Scientist: The target is a GSKIP domain-containing protein from Digenea: MDAPIVSDGLSELNRSPEDDDNKLCSVEAEAAIKEVAFGVKHIVRASDSLPYTDSLAYLNVTTLEDKKMCIEISARGFCPVGEEYDKVTDNAQESEYYETIYALLSARSTLFRDQFSRRLCDRLEALKDPDPSG

The starting nanobody, numbered sequentially, is: EVQLVESGGGLVQAGGSLRLSCAASGFTISRYLTTWYRQAPGKEREWVAAIFNSEVIVYADSVKGRFTISRDNSKNTVYLQMNSLKPEDTAVYYCNVLRVRFFRLTPLYWGQGTQVTVSS

This is the structural model for those sequences.
């Protein structure tokens, strides 16, 4: 009932870079809140009535354009599942999975896209000598 | 195994064009920021263009309007179309893949570089 799972060793023999990106959904949600706060009016964990687990999490966002959305985070990626806080609709799941929260917000908010682009330029200018040591 | 392979470099006259390719294997390139850097002899390495997705593309001032970065996800490849080339564009061009997270750019992989030489 309480056995922690230890699965190191074998999983490291054939790791790809995507294995480093397979984070728990609730951890990804907490990261997303911090990562994109610069480019939205509001971003928070969705209602306690929606899942917030290792495999499924939800966020509510208000864009700089004052548009609201509810975002689902799952193993398939980030999906804008509704146009109101805490509302999940069926139609978003068919075509709108994004690999990152940046990709989702860049597609759905022009002002976010502009802010993110400026940050990328700033970070690239600040990066002296990116060492690809592994 | 992870690889980034640049190609498409060469010798070209000023005003000419070249198209560089950065083909990735062992990972899905669309999950990351891909940046072209260049380094001329005796100079520091500098970024020239970066693509996160079709909506987020950035250019250094020195190449705006002349260079176009693009990505073909089905081929897992990023391109740099270089038009109106000038002798000062002469450099080794490198493809670099970076993770974007927590306001950080973390370089993951570099290619070996491809030489571009622009003669006057």
């Amino acid at each position: 009932m309480d056995a922690p799972i230890v699965s190191d060793g074998l999983s490291e023999l054939n790791r790809s870079p995507e294995d480093d990106d397979n984070k728990l959904c609730s951890v990804e949600a907490e990261a997303a809140i911090k990562e994109v706060a610069f480019g939205v009016k509001h971003i928070v964990r969705a209602s306690d009535s929606l899942p917030y687990t290792d495999s499924l999490a939800y966020l509510n966002v208000t864009t700089l354009e004052d548009k609201k959305m509810c975002i689902e985070i799952s193993a398939r990626g980030f999906c804008p599942v509704g146009e109101e806080y805490d509302k999940v609709t069926d139609n978003a799941q068919e075509s709108e999975y994004y690999e990152t929260i940046y990709a989702l917000l860049s597609a759905r908010s022009t002002l976010f896209r502009d802010q993110f682009s400026r940050r990328l330029c700033d970070r690239l200018e600040a990066l002296k000598d990116p060492d690809p040591s592994g | 195994e992870v690889q980034l392979v640049e190609s498409g470099g060469g010798l070209v006259q000023a005003g000419g064009s070249l198209r560089l390719s950065c083909a990735a294997s062992g990972f899905t390139i669309s999950r990351y920021l891909t940046t072209w850097y260049r380094q001329a002899p005796g100079k520091e390495r500098e970024w020239v263009a970066a693509i996160f997705n079709s909506e987020v593309i950035v250019y250094a001032d020195s190449v705006k309007g002349r260079f176009t970065i693009s990505r073909d996800n089905s081929k897992n490849t990023v391109y740099l179309q270089m038009n109106s080339l000038k002798p000062e564009d002469t450099a080794v061009y490198y493809c670099n893949v970076l993770r974007v997270r927590f306001f950080r750019l973390t370089p993951l992989y570099w290619g070996q570089g491809t030489q571009v030489t622009v003669s006057s």

Colleague: All structures and binding effects here are computed, not measured.

Scientist: Can I order F52V with V56T without losing binding?

Colleague: No, predicted binding drops, so the starting design remains our reference. In CDR2, F52 lies against target T100, Y102, A103 and F116, whereas valine only grazes target L120. T56 keeps its contact with target F116 and adds a hydrogen bond to S106, but the pose shifts. Losing the ring may be costly, though either mutation could be responsible.

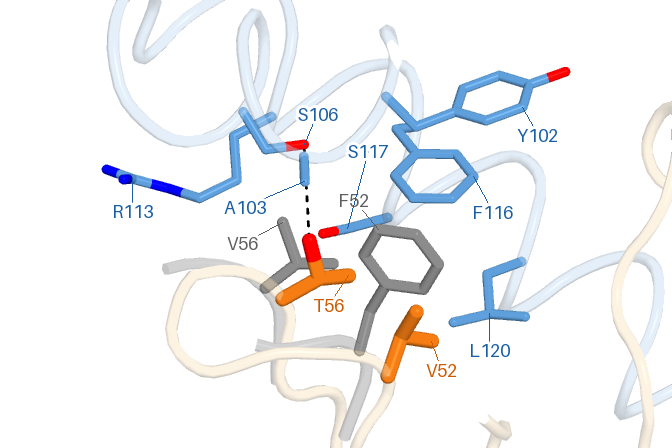
F52V and V56T near target Y102, S106 and F116, with old side chains gray, new ones orange and target residues blue. Throughout, dashed lines are the polar contacts of just the one model drawn; a bond that most other predictions lack is treated as absent in the text.

Scientist: Is the candidate with V58M and Y109V a better binder than the reference?

Colleague: No, they're predicted to be on par, so neither mutation stays. Methionine in CDR2 keeps valine's contacts with target S117 and C121 and also reaches L120. In CDR3, V109 meets target P17 as tyrosine does. The existing packing largely survives, and the longer reach brings no evident gain.

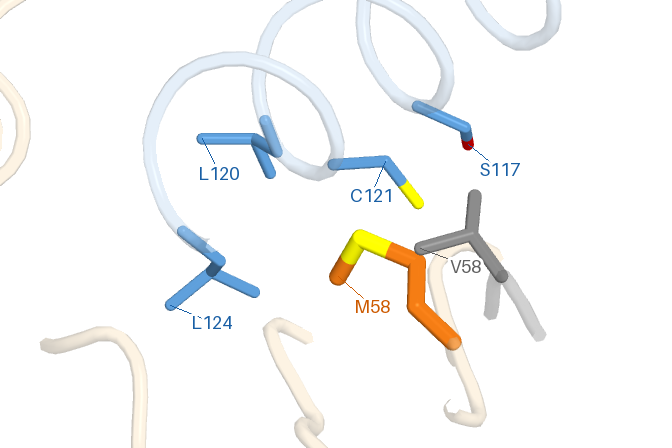
V58M beside target S117, L120 and C121.

Scientist: What would you expect S30F with T35E to do to binding?

Colleague: Probably nothing, and the reference stands. Both sit in CDR1. Phenylalanine gives up serine's hydrogen bond to target E99 and only brushes that residue. The new glutamate lies closer against target L124 than threonine does, but leucine offers its charge no partner.

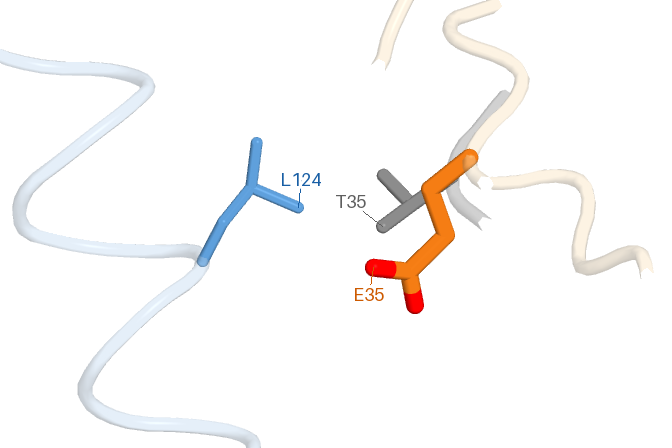
T35E beside target L124.

Scientist: Before I put F52G on the order sheet, does it hurt binding?

Colleague: Yes, predicted binding suffers, so F52 stays. Glycine has no side chain to cover target T100, Y102, A103 and F116. The pose shifts, and binder E55 loses its salt bridge to target R113. This lone mutation suggests that hydrophobic bulk here helps seat CDR2.

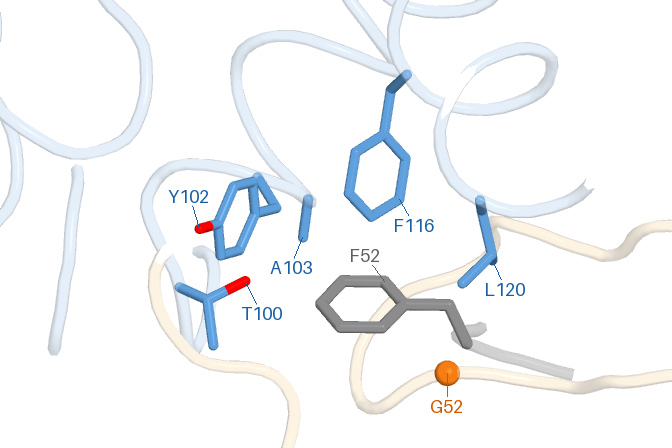
F52G near target T100, Y102, A103 and F116.

Scientist: Is it safe to order S54K with R101S?

Colleague: Yes, binding is predicted to improve, and this becomes the reference. Position 54 in CDR2 makes no lasting contact either way. In CDR3, serine abandons arginine's salt bridges to target E28 and E35 and only skims the surface. The pose shifts, and binder R99 gains a hydrogen bond to the backbone of target R15, despite their like charges. The new seating may outweigh the lost bridges, but neither mutation can be credited alone.

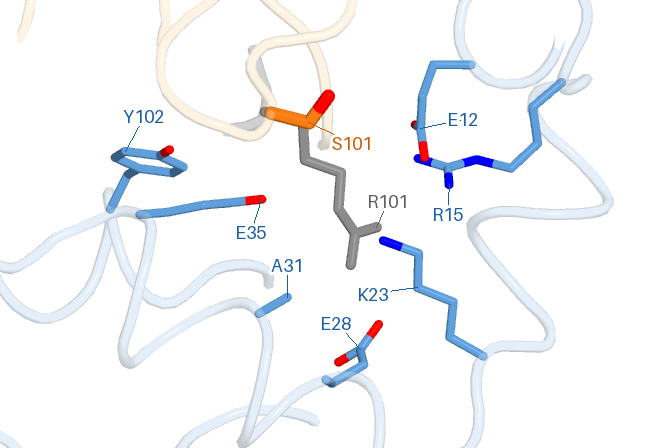
R101S near target R15, E28 and E35.

Scientist: Does F27L with F102Y make a better binder?

Colleague: No, the predictions put them level, so the reference is unchanged. In CDR1, leucine rests on target P17 just as phenylalanine does. In CDR3, the new tyrosine keeps contact with target E35 and adds K34, while its backbone hydrogen bonding moves from target E35 to R119 and R123. That looks like an even exchange.

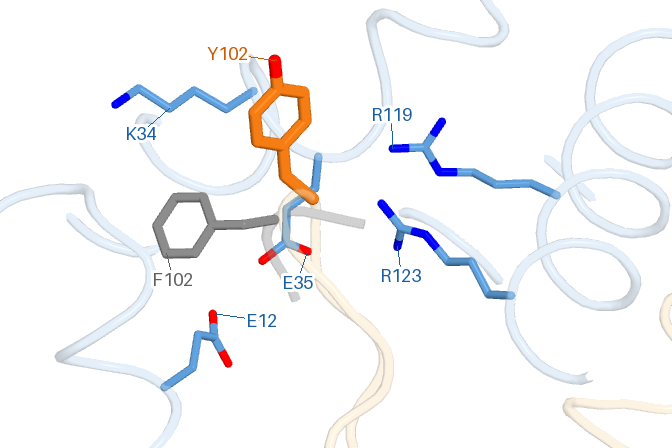
F102Y near target K34, E35, R119 and R123.

Scientist: What should E55S with S101I do to binding strength?

Colleague: Probably weaken it, so both are dropped. E55 in CDR2 lies against target S106 and R113, which the shorter serine hardly reaches. Isoleucine loses even the light contacts of S101 with target E12, E35 and Y102. The pose shifts, and binder R31 and Y32 lose polar links to target D21 and D20. Removing an acid beside arginine, or placing a hydrophobic group near acids, could each contribute.

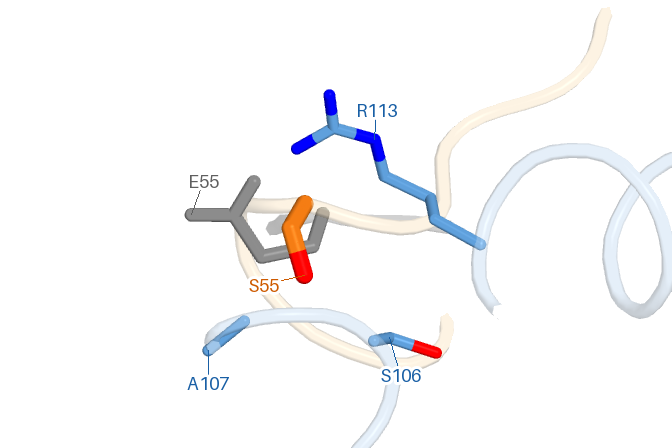
E55S near target S106, A107 and R113.

Scientist: Would V56Q with R99K hurt binding?

Colleague: Yes, predicted binding suffers badly, and we keep the reference. Glutamine retains contact with target F116 and adds hydrogen bonds to S106 and the Y102 backbone. But binder R99 forms a salt bridge with target D20 and hydrogen bonds to the E12 and R15 backbones, and lysine keeps none of these. The pose shifts too. Arginine's branched tip can bond in several directions, so charge alone may not suffice, though the glutamine could share the blame.

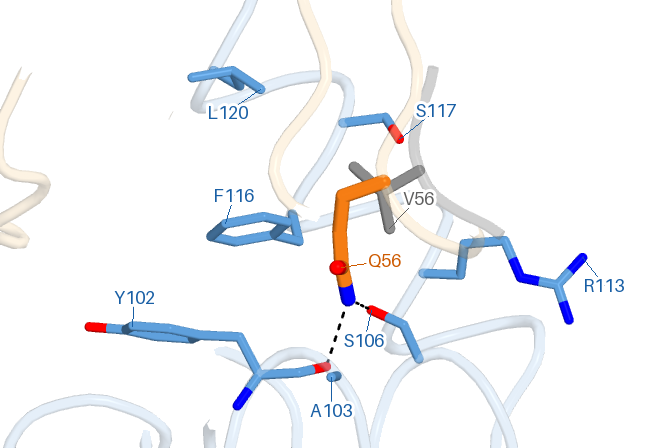
V56Q near target Y102, S106 and F116.

Scientist: Can I order V56L without worrying about binding?

Colleague: No, binding likely drops, so valine stays. Leucine still meets target F116 and extends to S106, while binder F52 loses contact with target A103. I infer that the extra bulk disturbs the neighboring packing.

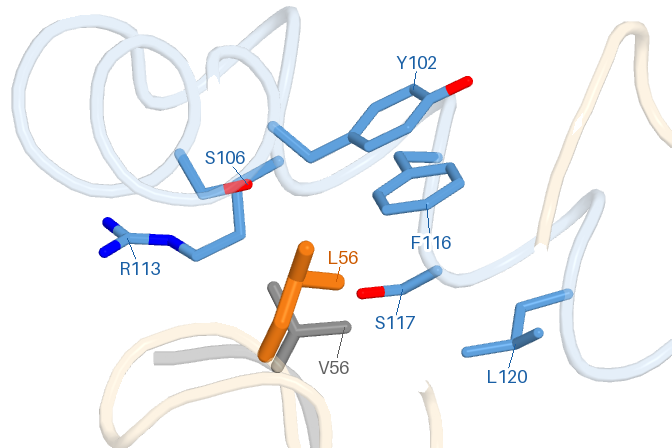
V56L near target S106 and F116.

Scientist: Is the N53S candidate better than the reference?

Colleague: Yes, it's the better binder in the predictions and becomes the reference. Asparagine and serine at this CDR2 position both just graze target A103, and binder S30 loses its hydrogen bond to target E99. The contacts don't explain the gain.

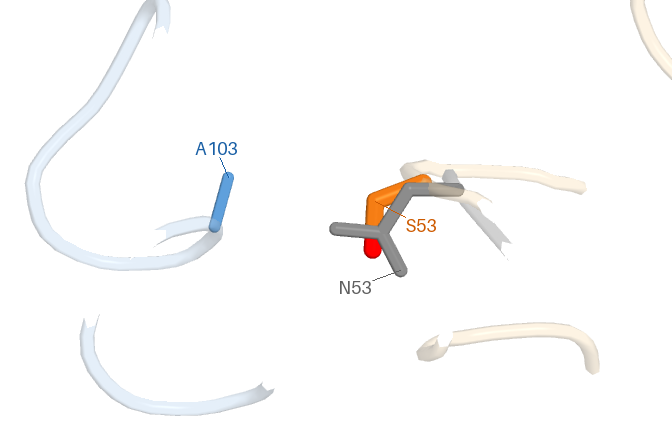
N53S beside target A103.

Scientist: What effect would you expect from V56I?

Colleague: Probably weaker binding, so we pass on it. Isoleucine adds target S106 to valine's contact with F116. Meanwhile binder F52 loses target A103, and binder V100 loses target Y102 and L120. Every replacement here so far reaches target S106 and appears in a poorer candidate, which suggests that spreading toward it doesn't pay.

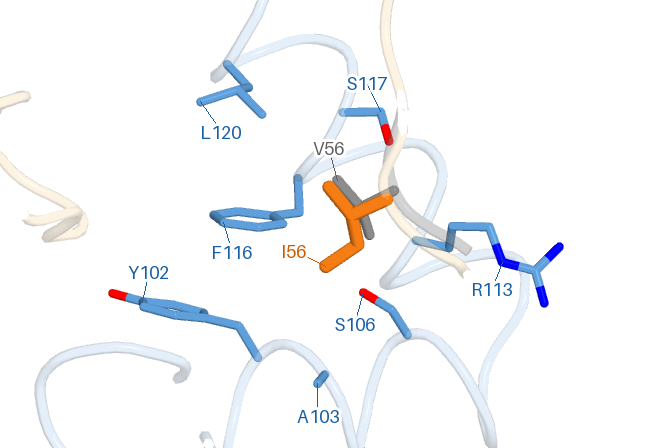
V56I near target Y102, S106, F116 and L120.

Scientist: Before I order F52L with S101N, does the pair hurt binding?

Colleague: No, it's predicted to be essentially neutral, and the reference stays. Leucine holds target Y102 and F116 while giving up T100 and A103. Asparagine turns serine's faint contact with target E35 into a hydrogen bond. Unlike valine or glycine, leucine may be large enough to replace the ring, although N101 could be offsetting a loss.

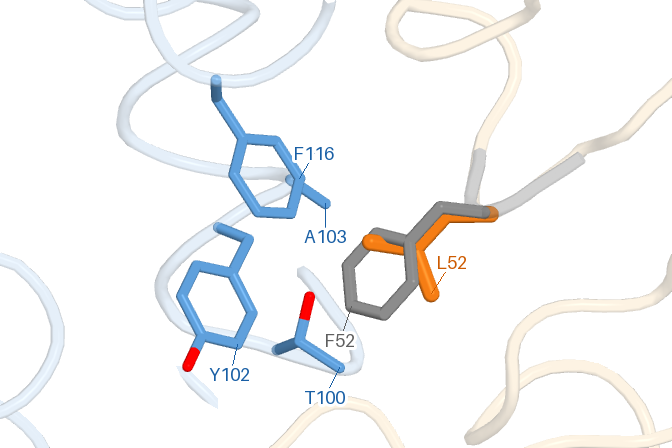
F52L near target T100, Y102, A103 and F116.

Scientist: Can I order V58G with Y109A and keep binding?

Colleague: No, binding is expected to fall, so neither is kept. Glycine loses valine's packing against target S117 and only brushes C121. Alanine loses tyrosine's contacts with target N14 and P17, including a hydrogen bond to the N14 backbone. Since methionine and valine are tolerated at these positions, at least one probably needs some bulk.

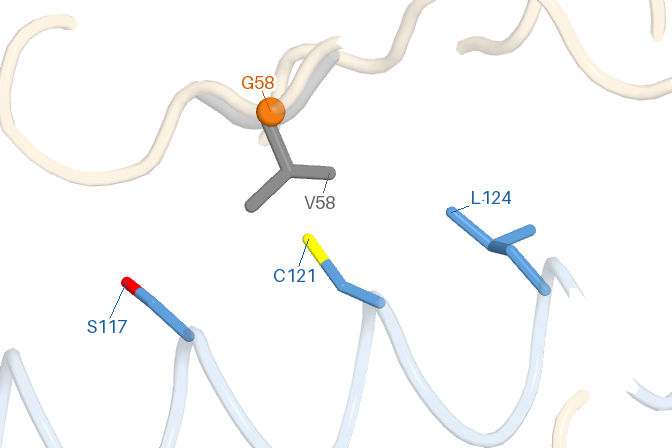
V58G near target S117, C121 and L124.

Scientist: Does F103Q give a better binder than the reference?

Colleague: No, they're on par in the predictions, so phenylalanine remains. In the reference, this CDR3 residue hydrogen bonds through backbone to target R123, and glutamine does the same. A backbone bond needs no particular side chain, which may explain the tolerance.

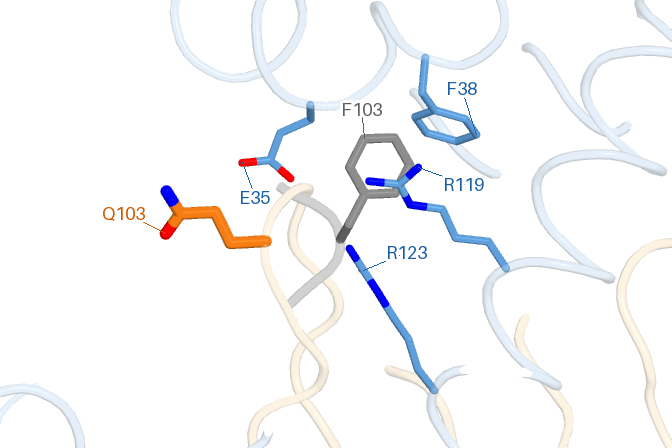
F103Q near target F38, R119 and R123.

Scientist: What would you expect from S30V with L105G?

Colleague: Probably stronger binding, making this the reference. Valine rests against target E99, which serine scarcely reaches. In CDR3, glycine gives up leucine's packing on target R123, L124 and L127 but gains a backbone hydrogen bond to R123, and binder L33 now meets target L124. Glycine's flexibility may let the loop settle, though the two mutations' effects can't be separated.

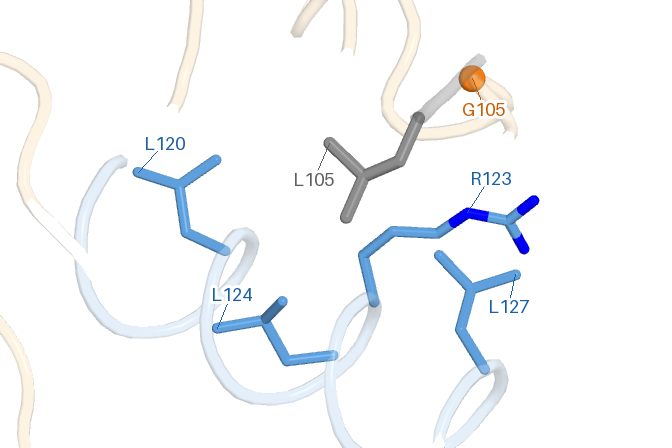
L105G near target R123, L124 and L127.

Scientist: Which design is best overall, and what does this target want?

Colleague: The best carries S30V, N53S, S54K, R101S and L105G. Its modelled interface is confident, and it is predicted to bind far better than the start: EVQLVESGGGLVQAGGSLRLSCAASGFTIVRYLTTWYRQAPGKEREWVAAIFSKEVIVYADSVKGRFTISRDNSKNTVYLQMNSLKPEDTAVYYCNVLRVSFFRGTPLYWGQGTQVTVSS

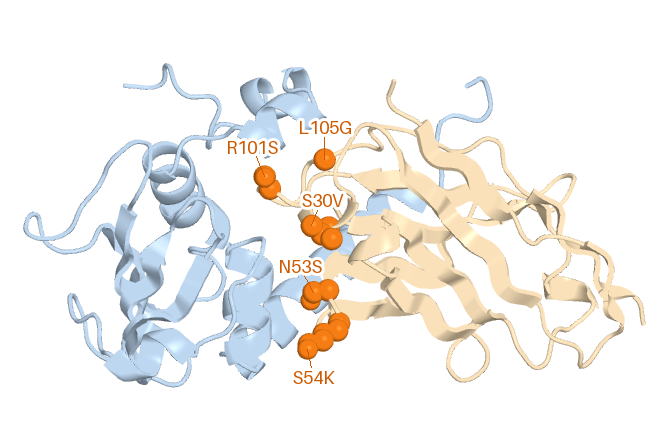
The final complex, with the target pale blue, the binder pale orange and side chains that differ from the start as orange spheres.

Colleague: The predictions favor hydrophobic cover over target Y102, F116, L120 and L124. That means a large side chain at binder position 52, phenylalanine or possibly leucine, and a compact valine at 56. Binder L33, W47 and V100 also cover this surface, though no candidate varies them.

Around that patch, they favor binder R99 against target D20 and the nearby backbone, E55 beside target R113, and CDR3 backbone bonds to target R123. Small residues at binder 53, 101 and 105 and valine at 30 feature in the predicted gains, although only N53S is isolated. Binder positions 27, 102 and 103 accept the alternatives tried.

The predictions argue against glycine at binder 52 and larger side chains at 56. From paired mutations, they also caution against lysine at 99, serine at 55 with isoleucine at 101, and stripping both 58 and 109. Extra contacts alone don't ensure better predicted binding on this target.